# Binder variants against a methanol metabolism-related c-type cytochrome

The target is a methanol metabolism-related c-type cytochrome from Alphaproteobacteria.

Target sequence: MGVGTTARAEAPGDPTAVKEVDGKWFDAQGKPTYKVQADGTVDWYTFSGYRRYHAECHVCHGPNAEGSTYAPALKNSLKNFNYEEFYGIVVGGRENKQAGNDSVMPAFADNKNAMCYIDDLYIYIRARSTEAVGRGRPEKKAEKPAAFAEAESKCMSAK

Starting minibinder: QSAEERAYEAYMLQKGDVILKYLRSQLKKYYHKLSKKDRKKFKKMIKKFKKMVKKLRKNGGDSKDFTKLFRFAGKIIREMQRAANQ

Predicted starting complex, target first:
């Protein structure tokens, strides 16, 4: 514990990609991260996360992770929690005192469209939180890695 | 058991390990706000979650088994947050 240090100072940490494995990038702490080329080309996981975010998350959290009247801007939320916290919230949901039958953030533990792409979602939202990726559909993207396609097929087809 | 089934299981078990780490960090974060009874309760629930992951690693599991695992994790998370905020 230190005076003047807070959870914000220790959010997800430096997002700089330092290691690549089969088209997936990781930061110095071994957590998933984005890689954006100088010409704006995003890695495939960032692009995939954009698509899944807008399929699964945007109806409550707003387009581009910018929030809505129903739920906070995830681009801002990720400034204050790391990968494990993101994962835990997606899996477990978030209970709050004002919630009725449908709490503010439902649990996604049995939703394959979220669970099979949870790293993709994290990576995209992380890129938005640091402004490395702007609003809208990324214009340029890396080719879909074979490893991604294989993992996606295995996860989505499992019974 | 096919190679595809083994790969699926390995992937889902890795995600179970991520959640276990989160559960432990949340207990640590909220520890001072929890009663002695609740501290013991959540330690026991997290230990049970760890045992569930271990059993799935040993015996394998299908998507229904992993869904049950993650639903239990969600229960722990929600109850811990509720207890910490009283």

Every structure and binding outcome here comes from prediction, and none has been measured.

## 1. Binder Arg82

Which way does predicted affinity move with histidine in place of Arg82?

It stays about where it is. Arg82, on the binder's third helix, forms a salt bridge with target Glu95, whereas the shorter, mostly neutral histidine finds no lasting partner. The bridge therefore seems to contribute little. The starting design remains the parent, the design on which the next variant is built and against which it is judged.

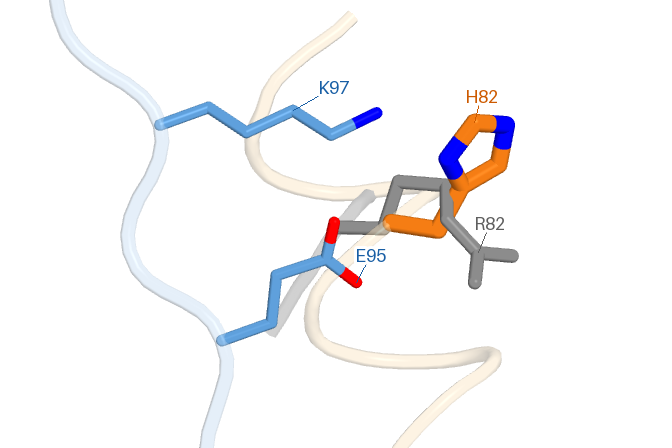
Histidine (orange) in place of binder Arg82 (gray), with target Glu95 and Lys97 in blue. Here and below, any dashes link polar atoms that lie close in one sampled model; the text goes by what most predictions agree on, which may be fewer bonds.

## 2. Binder Lys15 and Ile77

How does a variant with histidine in place of Lys15 and glutamine in place of Ile77 compare with the parent?

It is predicted to bind more weakly. In the parent, Lys15 on the first helix lies against target Tyr87, hydrogen-bonds to Tyr83 and pairs with Asp119. Binder Ile77, on the third helix, covers target Gly88 and Gly92. Histidine has less reach than lysine, and glutamine is polar where isoleucine is greasy. Either could hurt, but the variant cannot be placed reliably on the target, so its contacts are unknown.

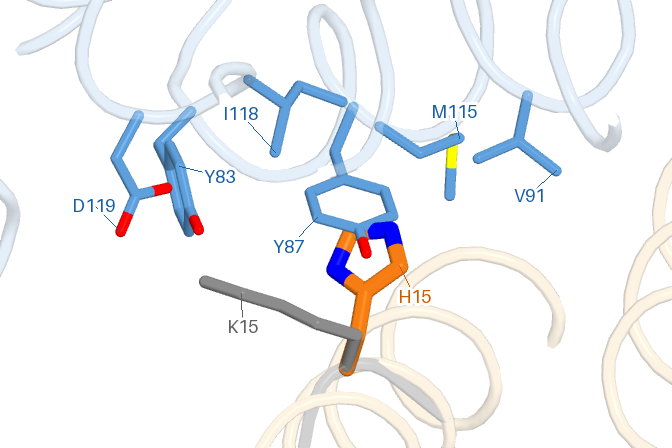
Histidine in place of binder Lys15, overlaid on the parent's pose, with target Tyr83, Tyr87, Met115 and Asp119.

## 3. Binder Tyr8 and Lys15

What shift should be expected from phenylalanine in place of Tyr8 and tyrosine in place of Lys15?

A downward one; predicted affinity drops. Tyr8, on the first helix, rests against target Cys155 and Ala158 in the parent. Phenylalanine removes only its hydroxyl, while tyrosine at 15 trades a flexible, charged chain for a bulky ring. The latter is the larger chemical change, but without a trustworthy model of the complex neither can be singled out.

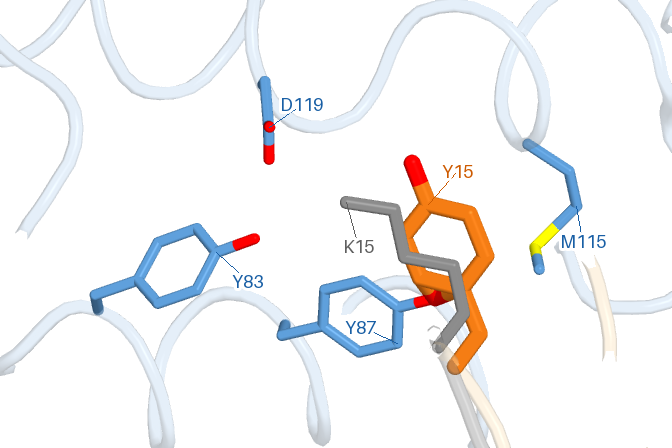
Tyrosine in place of binder Lys15, with target Tyr83, Tyr87, Met115 and Asp119.

## 4. Binder Lys15 and Ile19

True or false: with tyrosine in place of Lys15 and valine in place of Ile19, predicted binding falls below the parent's?

True, it is predicted to bind less well, and again its placement is uncertain. Valine shortens a first-helix side chain that meets target Tyr87 and Val91 in the parent. Variants 2 to 4 all give up Lys15, which suggests that the lysine matters, although none changes it alone.

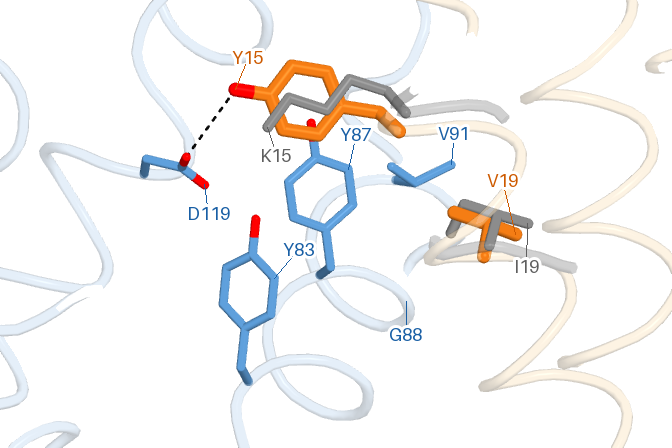
Tyrosine in place of binder Lys15 and valine in place of Ile19, with target Tyr83, Tyr87, Val91 and Asp119.

## 5. Binder Tyr11 and Ile19

Where does computed affinity go with methionine in place of Tyr11 and leucine in place of Ile19?

Upward, by a large margin. On the first helix, Tyr11 only grazes target Met115 and Cys116, whereas methionine settles against target Ala151 and Cys155. Leucine keeps isoleucine's partners, target Tyr87 and Val91.

Binder Lys15 gains contact with target Met115 and moves away from the like charge of Lys24, but loses its bonds to Tyr83 and Asp119. Better nonpolar fit plausibly outweighs those polar losses, though the credit cannot be divided between the mutations. This variant becomes the parent.

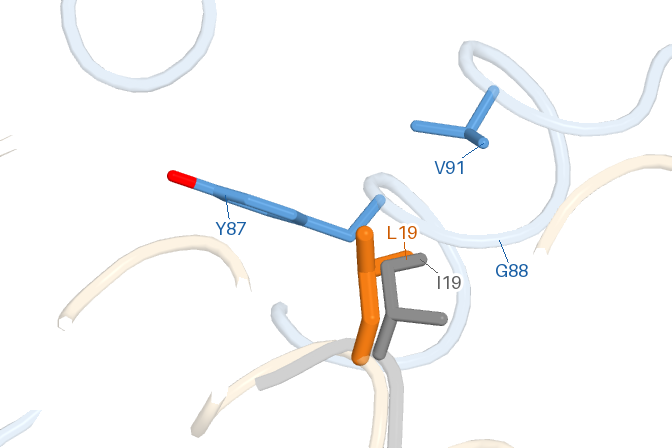
Leucine in place of binder Ile19, with target Tyr87, Gly88 and Val91.

## 6. Binder Tyr22

How does the variant with phenylalanine in place of Tyr22 fare against the parent?

It is predicted to bind more tightly. Either ring extends from the first helix to lie over target Glu84, Glu85 and Gly88, so the hydroxyl appears dispensable and may be costly to strip of water. Elsewhere, binder Tyr8 reaches target Lys154, and binder Gln14 gains a hydrogen bond to target Tyr83. Phe22 is carried forward.

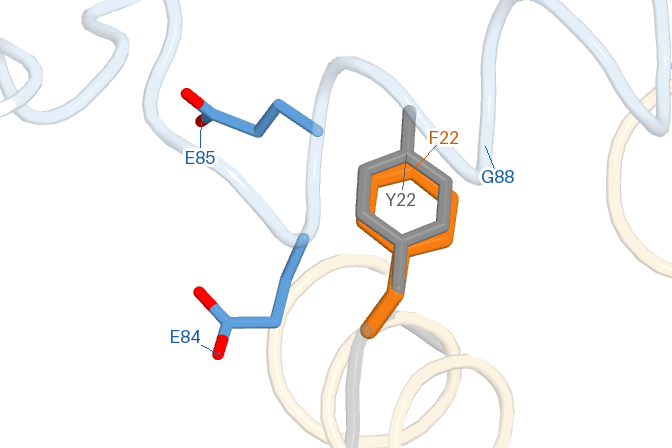
Phenylalanine in place of binder Tyr22, with target Glu84, Glu85 and Gly88.

## 7. Binder Leu19

In which direction is methionine in place of Leu19 expected to shift affinity?

Downward; computed affinity drops steeply. Methionine meets target Tyr87 and Val91 just as leucine does, so the local contacts do not explain the loss. Binder Lys15 regains its salt bridge to target Asp119, while binder Gln14 loses its hydrogen bond. Perhaps branched leucine fits here better than a longer, more flexible chain.

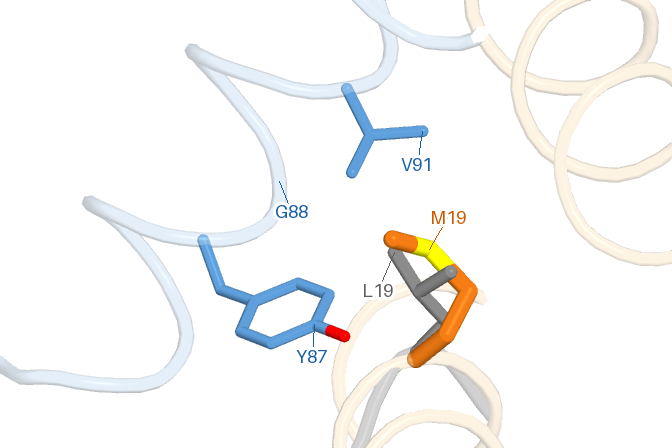
Methionine in place of binder Leu19, with target Tyr87, Gly88 and Val91.

## 8. Binder Gln14 and Gln81

True or false: tryptophan in place of Gln14 and tyrosine in place of Gln81 weaken predicted binding?

True, and severely. In the parent, Gln14 on the first helix hydrogen-bonds to target Tyr83, and Gln81 on the third skims the target loop from Gly93 to Glu95. Large rings may crowd these sites, but no dependable arrangement of the complex emerges to show which mutation is responsible.

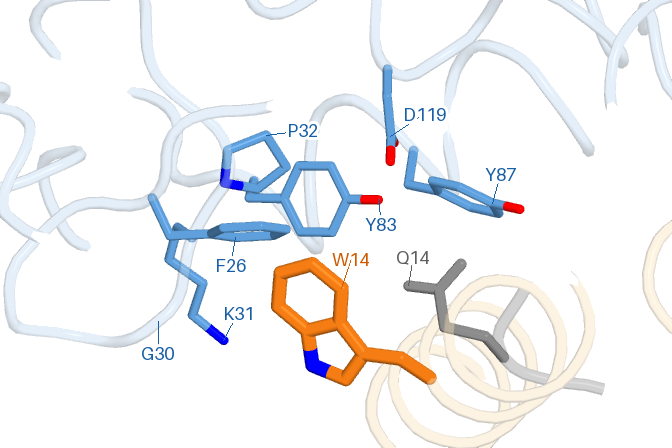
Tryptophan in place of binder Gln14, with target Phe26, Lys31, Tyr83, Tyr87 and Asp119.

## 9. Binder Leu19

Which way does modelled affinity move with valine in place of Leu19?

Far downward. Valine is a carbon shorter and scarcely reaches target Tyr87 and Val91, against which leucine sits. Binder Tyr8, Gln14 and Arg78 also lose contacts. Together with the methionine result, this suggests that hydrophobicity alone is not enough at position 19: length and shape both count.

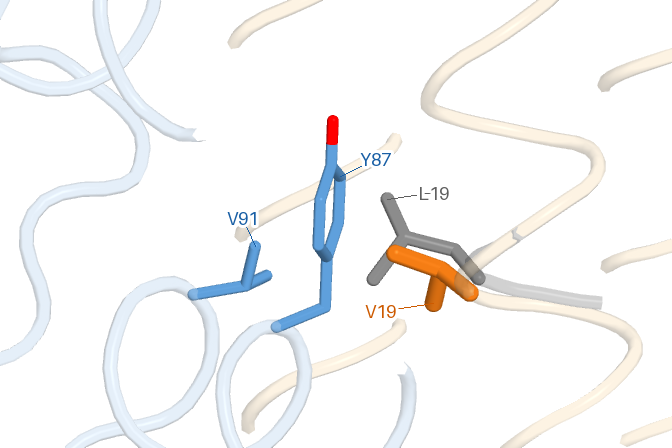
Valine in place of binder Leu19, with target Tyr87 and Val91.

## 10. Binder Val18

How does a variant with asparagine in place of Val18 compare with the parent?

Its predicted binding is much weaker. Val18, on the first helix, nestles among target Tyr83, Glu84 and Tyr87. Asparagine keeps both tyrosines and hydrogen-bonds to Tyr83, but loses Glu84, and binder Gln14 gives up its own bond to that tyrosine. The new bond probably fails to repay the cost of tucking a polar amide against aromatic rings.

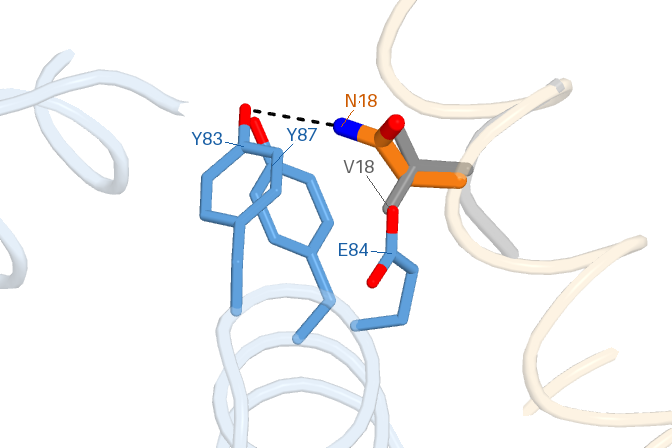
Asparagine in place of binder Val18, with target Tyr83, Glu84 and Tyr87.

## 11. Binder Ile77 and Arg78

What shift should be expected from methionine in place of Ile77 and leucine in place of Arg78?

A large drop in predicted affinity. Ile77 lies over target Gly88 and Gly92, where the absence of side chains lets it approach the helix backbone, but methionine only brushes target Ile89 and Gly93. Leucine at 78 touches target Glu95 instead of Gly92. Uncovering the glycines is a likely cause, and both mutations take part in it.

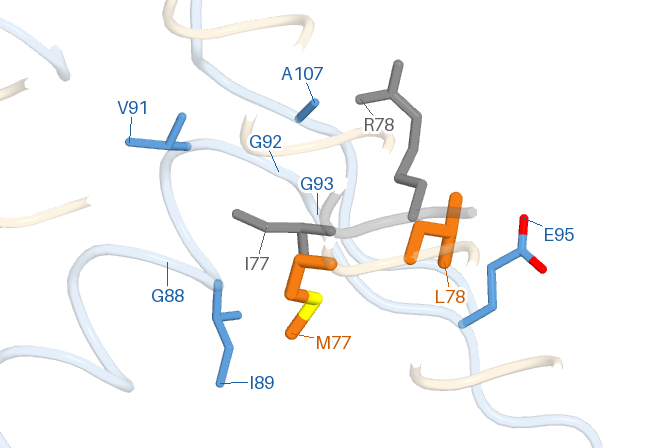
Methionine in place of binder Ile77 and leucine in place of Arg78, with target Gly88, Ile89, Gly92, Gly93 and Glu95.

## 12. Binder Phe22 and Lys29

True or false: with tyrosine in place of Phe22 and alanine in place of Lys29, modelled binding no longer matches the parent's?

False; it is predicted to bind about as well. Tyrosine covers the same target Glu84, Glu85 and Gly88. Farther along the first helix, alanine drops Lys29's contact with target Ala7, while binder Tyr30 picks up target Thr5. Reversing the mutation of variant 6 might be expected to hurt, so the alanine may compensate, or the preference for phenylalanine may depend on context. Neither mutation is kept.

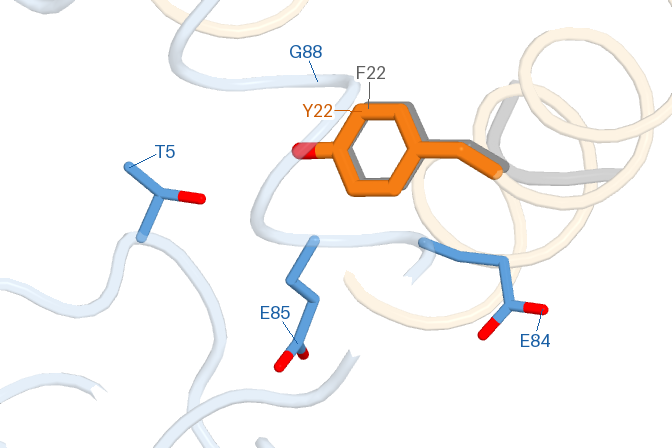
Tyrosine in place of binder Phe22, with target Thr5, Glu84, Glu85 and Gly88.

## 13. Binder Glu4

Where does predicted affinity go with alanine in place of Glu4?

Upward. Glu4, near the start of the first helix, leans on target Lys154 but also sits close to the negative charge of Glu150. Alanine hardly reaches either, and binder Ala7 now meets target Ala151. Relief of charge repulsion is the likely benefit, apparently worth more than the lost contact. This variant becomes the parent.

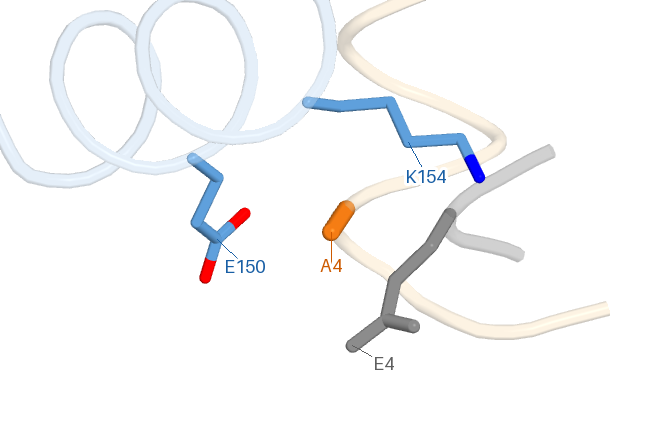
Alanine in place of binder Glu4, with target Glu150 and Lys154.

## 14. Binder Gln14 and Gly74

How does the variant with asparagine in place of Gln14 and tyrosine in place of Gly74 fare against the parent?

It is computed to bind more weakly. The shorter asparagine loses the hydrogen bond to target Tyr83. On the third helix, tyrosine presses against target Val91, Gly92 and Ala107, where glycine makes little contact, and binder Lys21 loses its salt bridge to target Glu84. The lost bonds, the added bulk or both may be responsible.

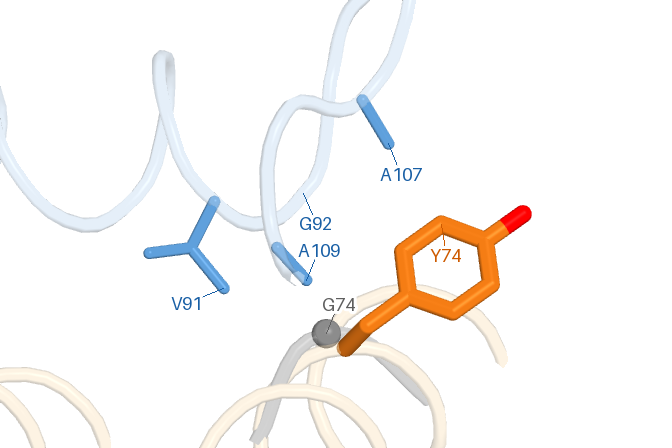
Tyrosine in place of binder Gly74, with target Val91, Gly92, Ala107 and Ala109.

## 15. Binder Tyr8

In which direction is threonine in place of Tyr8 expected to shift affinity?

Downward; predicted affinity falls sharply. The tyrosine ring spans target Lys154 and Cys155, while threonine reaches only the lysine. Binder Ala7, Gln14 and Lys15 lose interactions too, suggesting that the ring helps seat a long stretch of the first helix.

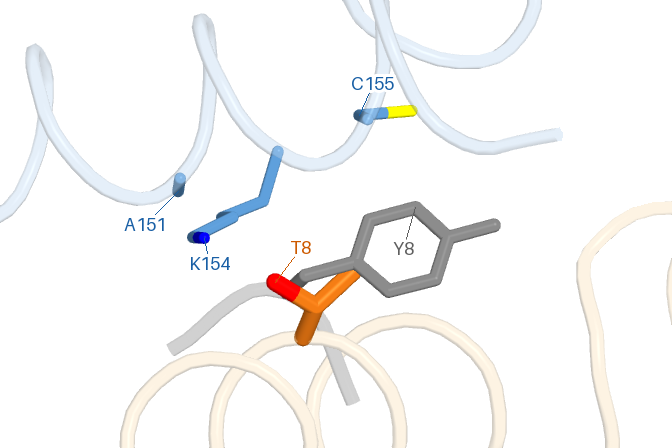
Threonine in place of binder Tyr8, with target Ala151, Lys154 and Cys155.

## 16. Binder Arg78

True or false: lysine in place of Arg78 weakens predicted binding?

False; the prediction is about the same. Arg78 rests on target Gly92 and hydrogen-bonds to its backbone, whereas lysine keeps the charge but only grazes target Gly92 and Ala107. Those arginine contacts seem dispensable, which hints that variant 11 suffers from changing Ile77 or from removing the charge at 78. The parent keeps arginine.

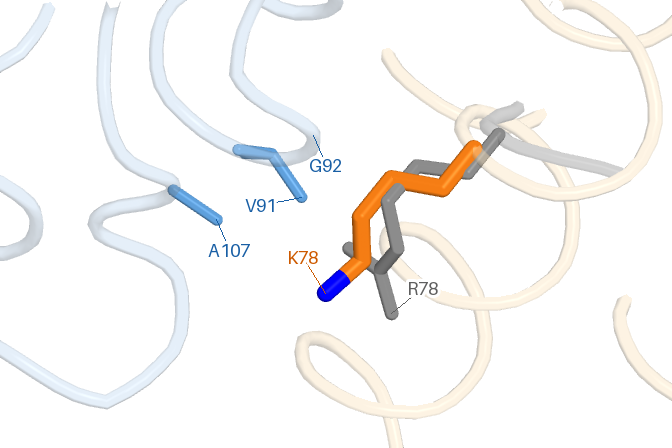
Lysine in place of binder Arg78, with target Val91, Gly92 and Ala107.

## 17. Binder Ala73

Which way does computed affinity move with phenylalanine in place of Ala73?

Steeply downward. Ala73, on the third helix, makes only glancing contact with target Val91. Phenylalanine spreads over target Gly88, Val91 and Gly92, but binder Ala7, Met12 and Gln14 lose their respective holds on target Ala151, Cys155 and Tyr83. The ring may act as a wedge, gaining local contact while unseating the first helix.

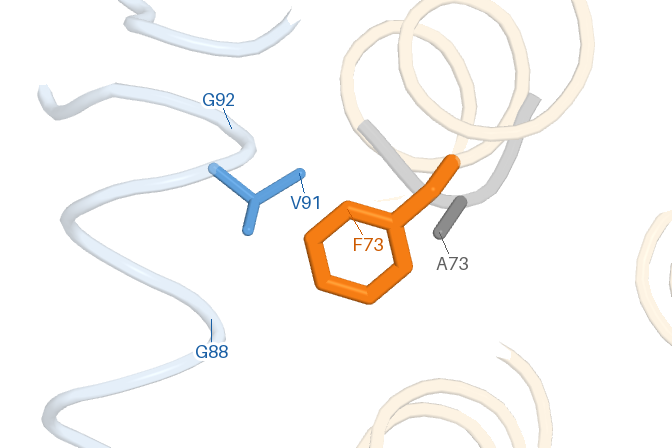
Phenylalanine in place of binder Ala73, with target Gly88, Val91 and Gly92.

## 18. Binder Glu5 and Tyr8

How does a variant with alanine in place of Glu5 and methionine in place of Tyr8 compare with the parent?

It is predicted to bind far more weakly, and the parent stands. Position 5, on the first helix, is marginal to target Lys154 with either residue. Methionine keeps the tyrosine's partners, target Lys154 and Cys155, yet binder Lys15 loses its contact and backbone hydrogen bond with target Met115. In view of variant 15, the missing ring is the likelier cause, though this pair does not isolate it.

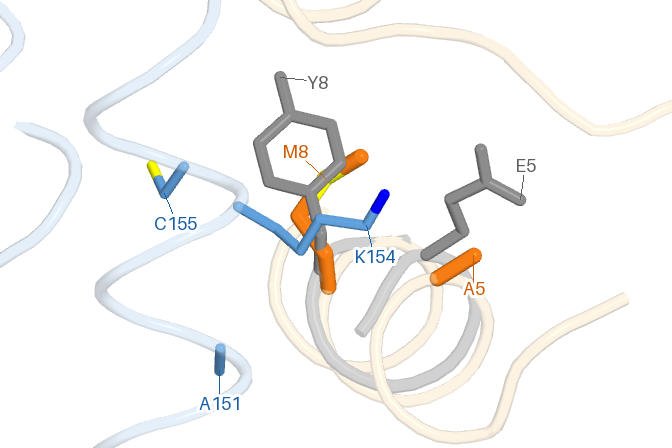
Methionine in place of binder Tyr8 and alanine in place of Glu5, with target Ala151, Lys154 and Cys155.

## What does this target want from a binder?

The best design is variant 13, predicted to bind far better than the start, with a confidently modelled interface. It carries alanine in place of Glu4, methionine in place of Tyr11, leucine in place of Ile19 and phenylalanine in place of Tyr22.

Final sequence: QSAAERAYEAMMLQKGDVLLKFLRSQLKKYYHKLSKKDRKKFKKMIKKFKKMVKKLRKNGGDSKDFTKLFRFAGKIIREMQRAANQ

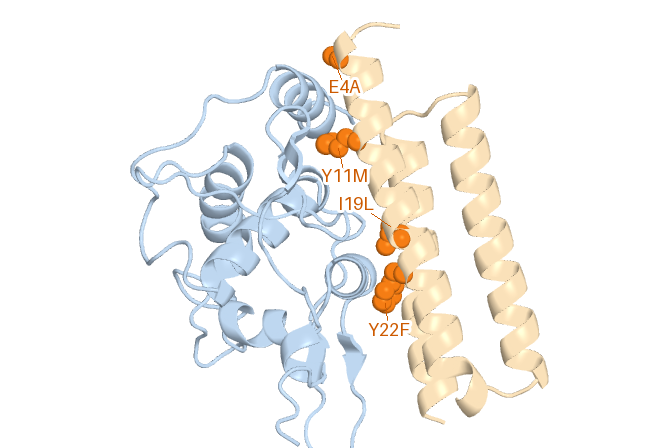
The final complex, with the target in pale blue, the binder in pale orange and the side chains that differ from the start as orange spheres.

The predictions favor closely fitted nonpolar side chains along the target helix from Tyr83 to Gly92. On the binder, that means valine at 18, leucine at 19, an aromatic ring at 22 (preferably phenylalanine) and probably isoleucine at 77. Against target Ala151, Lys154 and Cys155, they favor binder Tyr8 and a small, neutral residue at 4. Binder Met11 also fits there, though it is tested only alongside Leu19. Binder Gln14 and Lys15 look worth keeping, on the evidence of paired mutations, while 78 tolerates lysine and 82 histidine.

The predictions disfavor a negative charge near target Glu150 and, on the binder, a polar amide at 18, a shorter or more flexible chain at 19, loss of the ring at 8, and bulk at 73 and possibly 74. An added contact appears to be of little use if it disturbs the fit of the rest of the interface.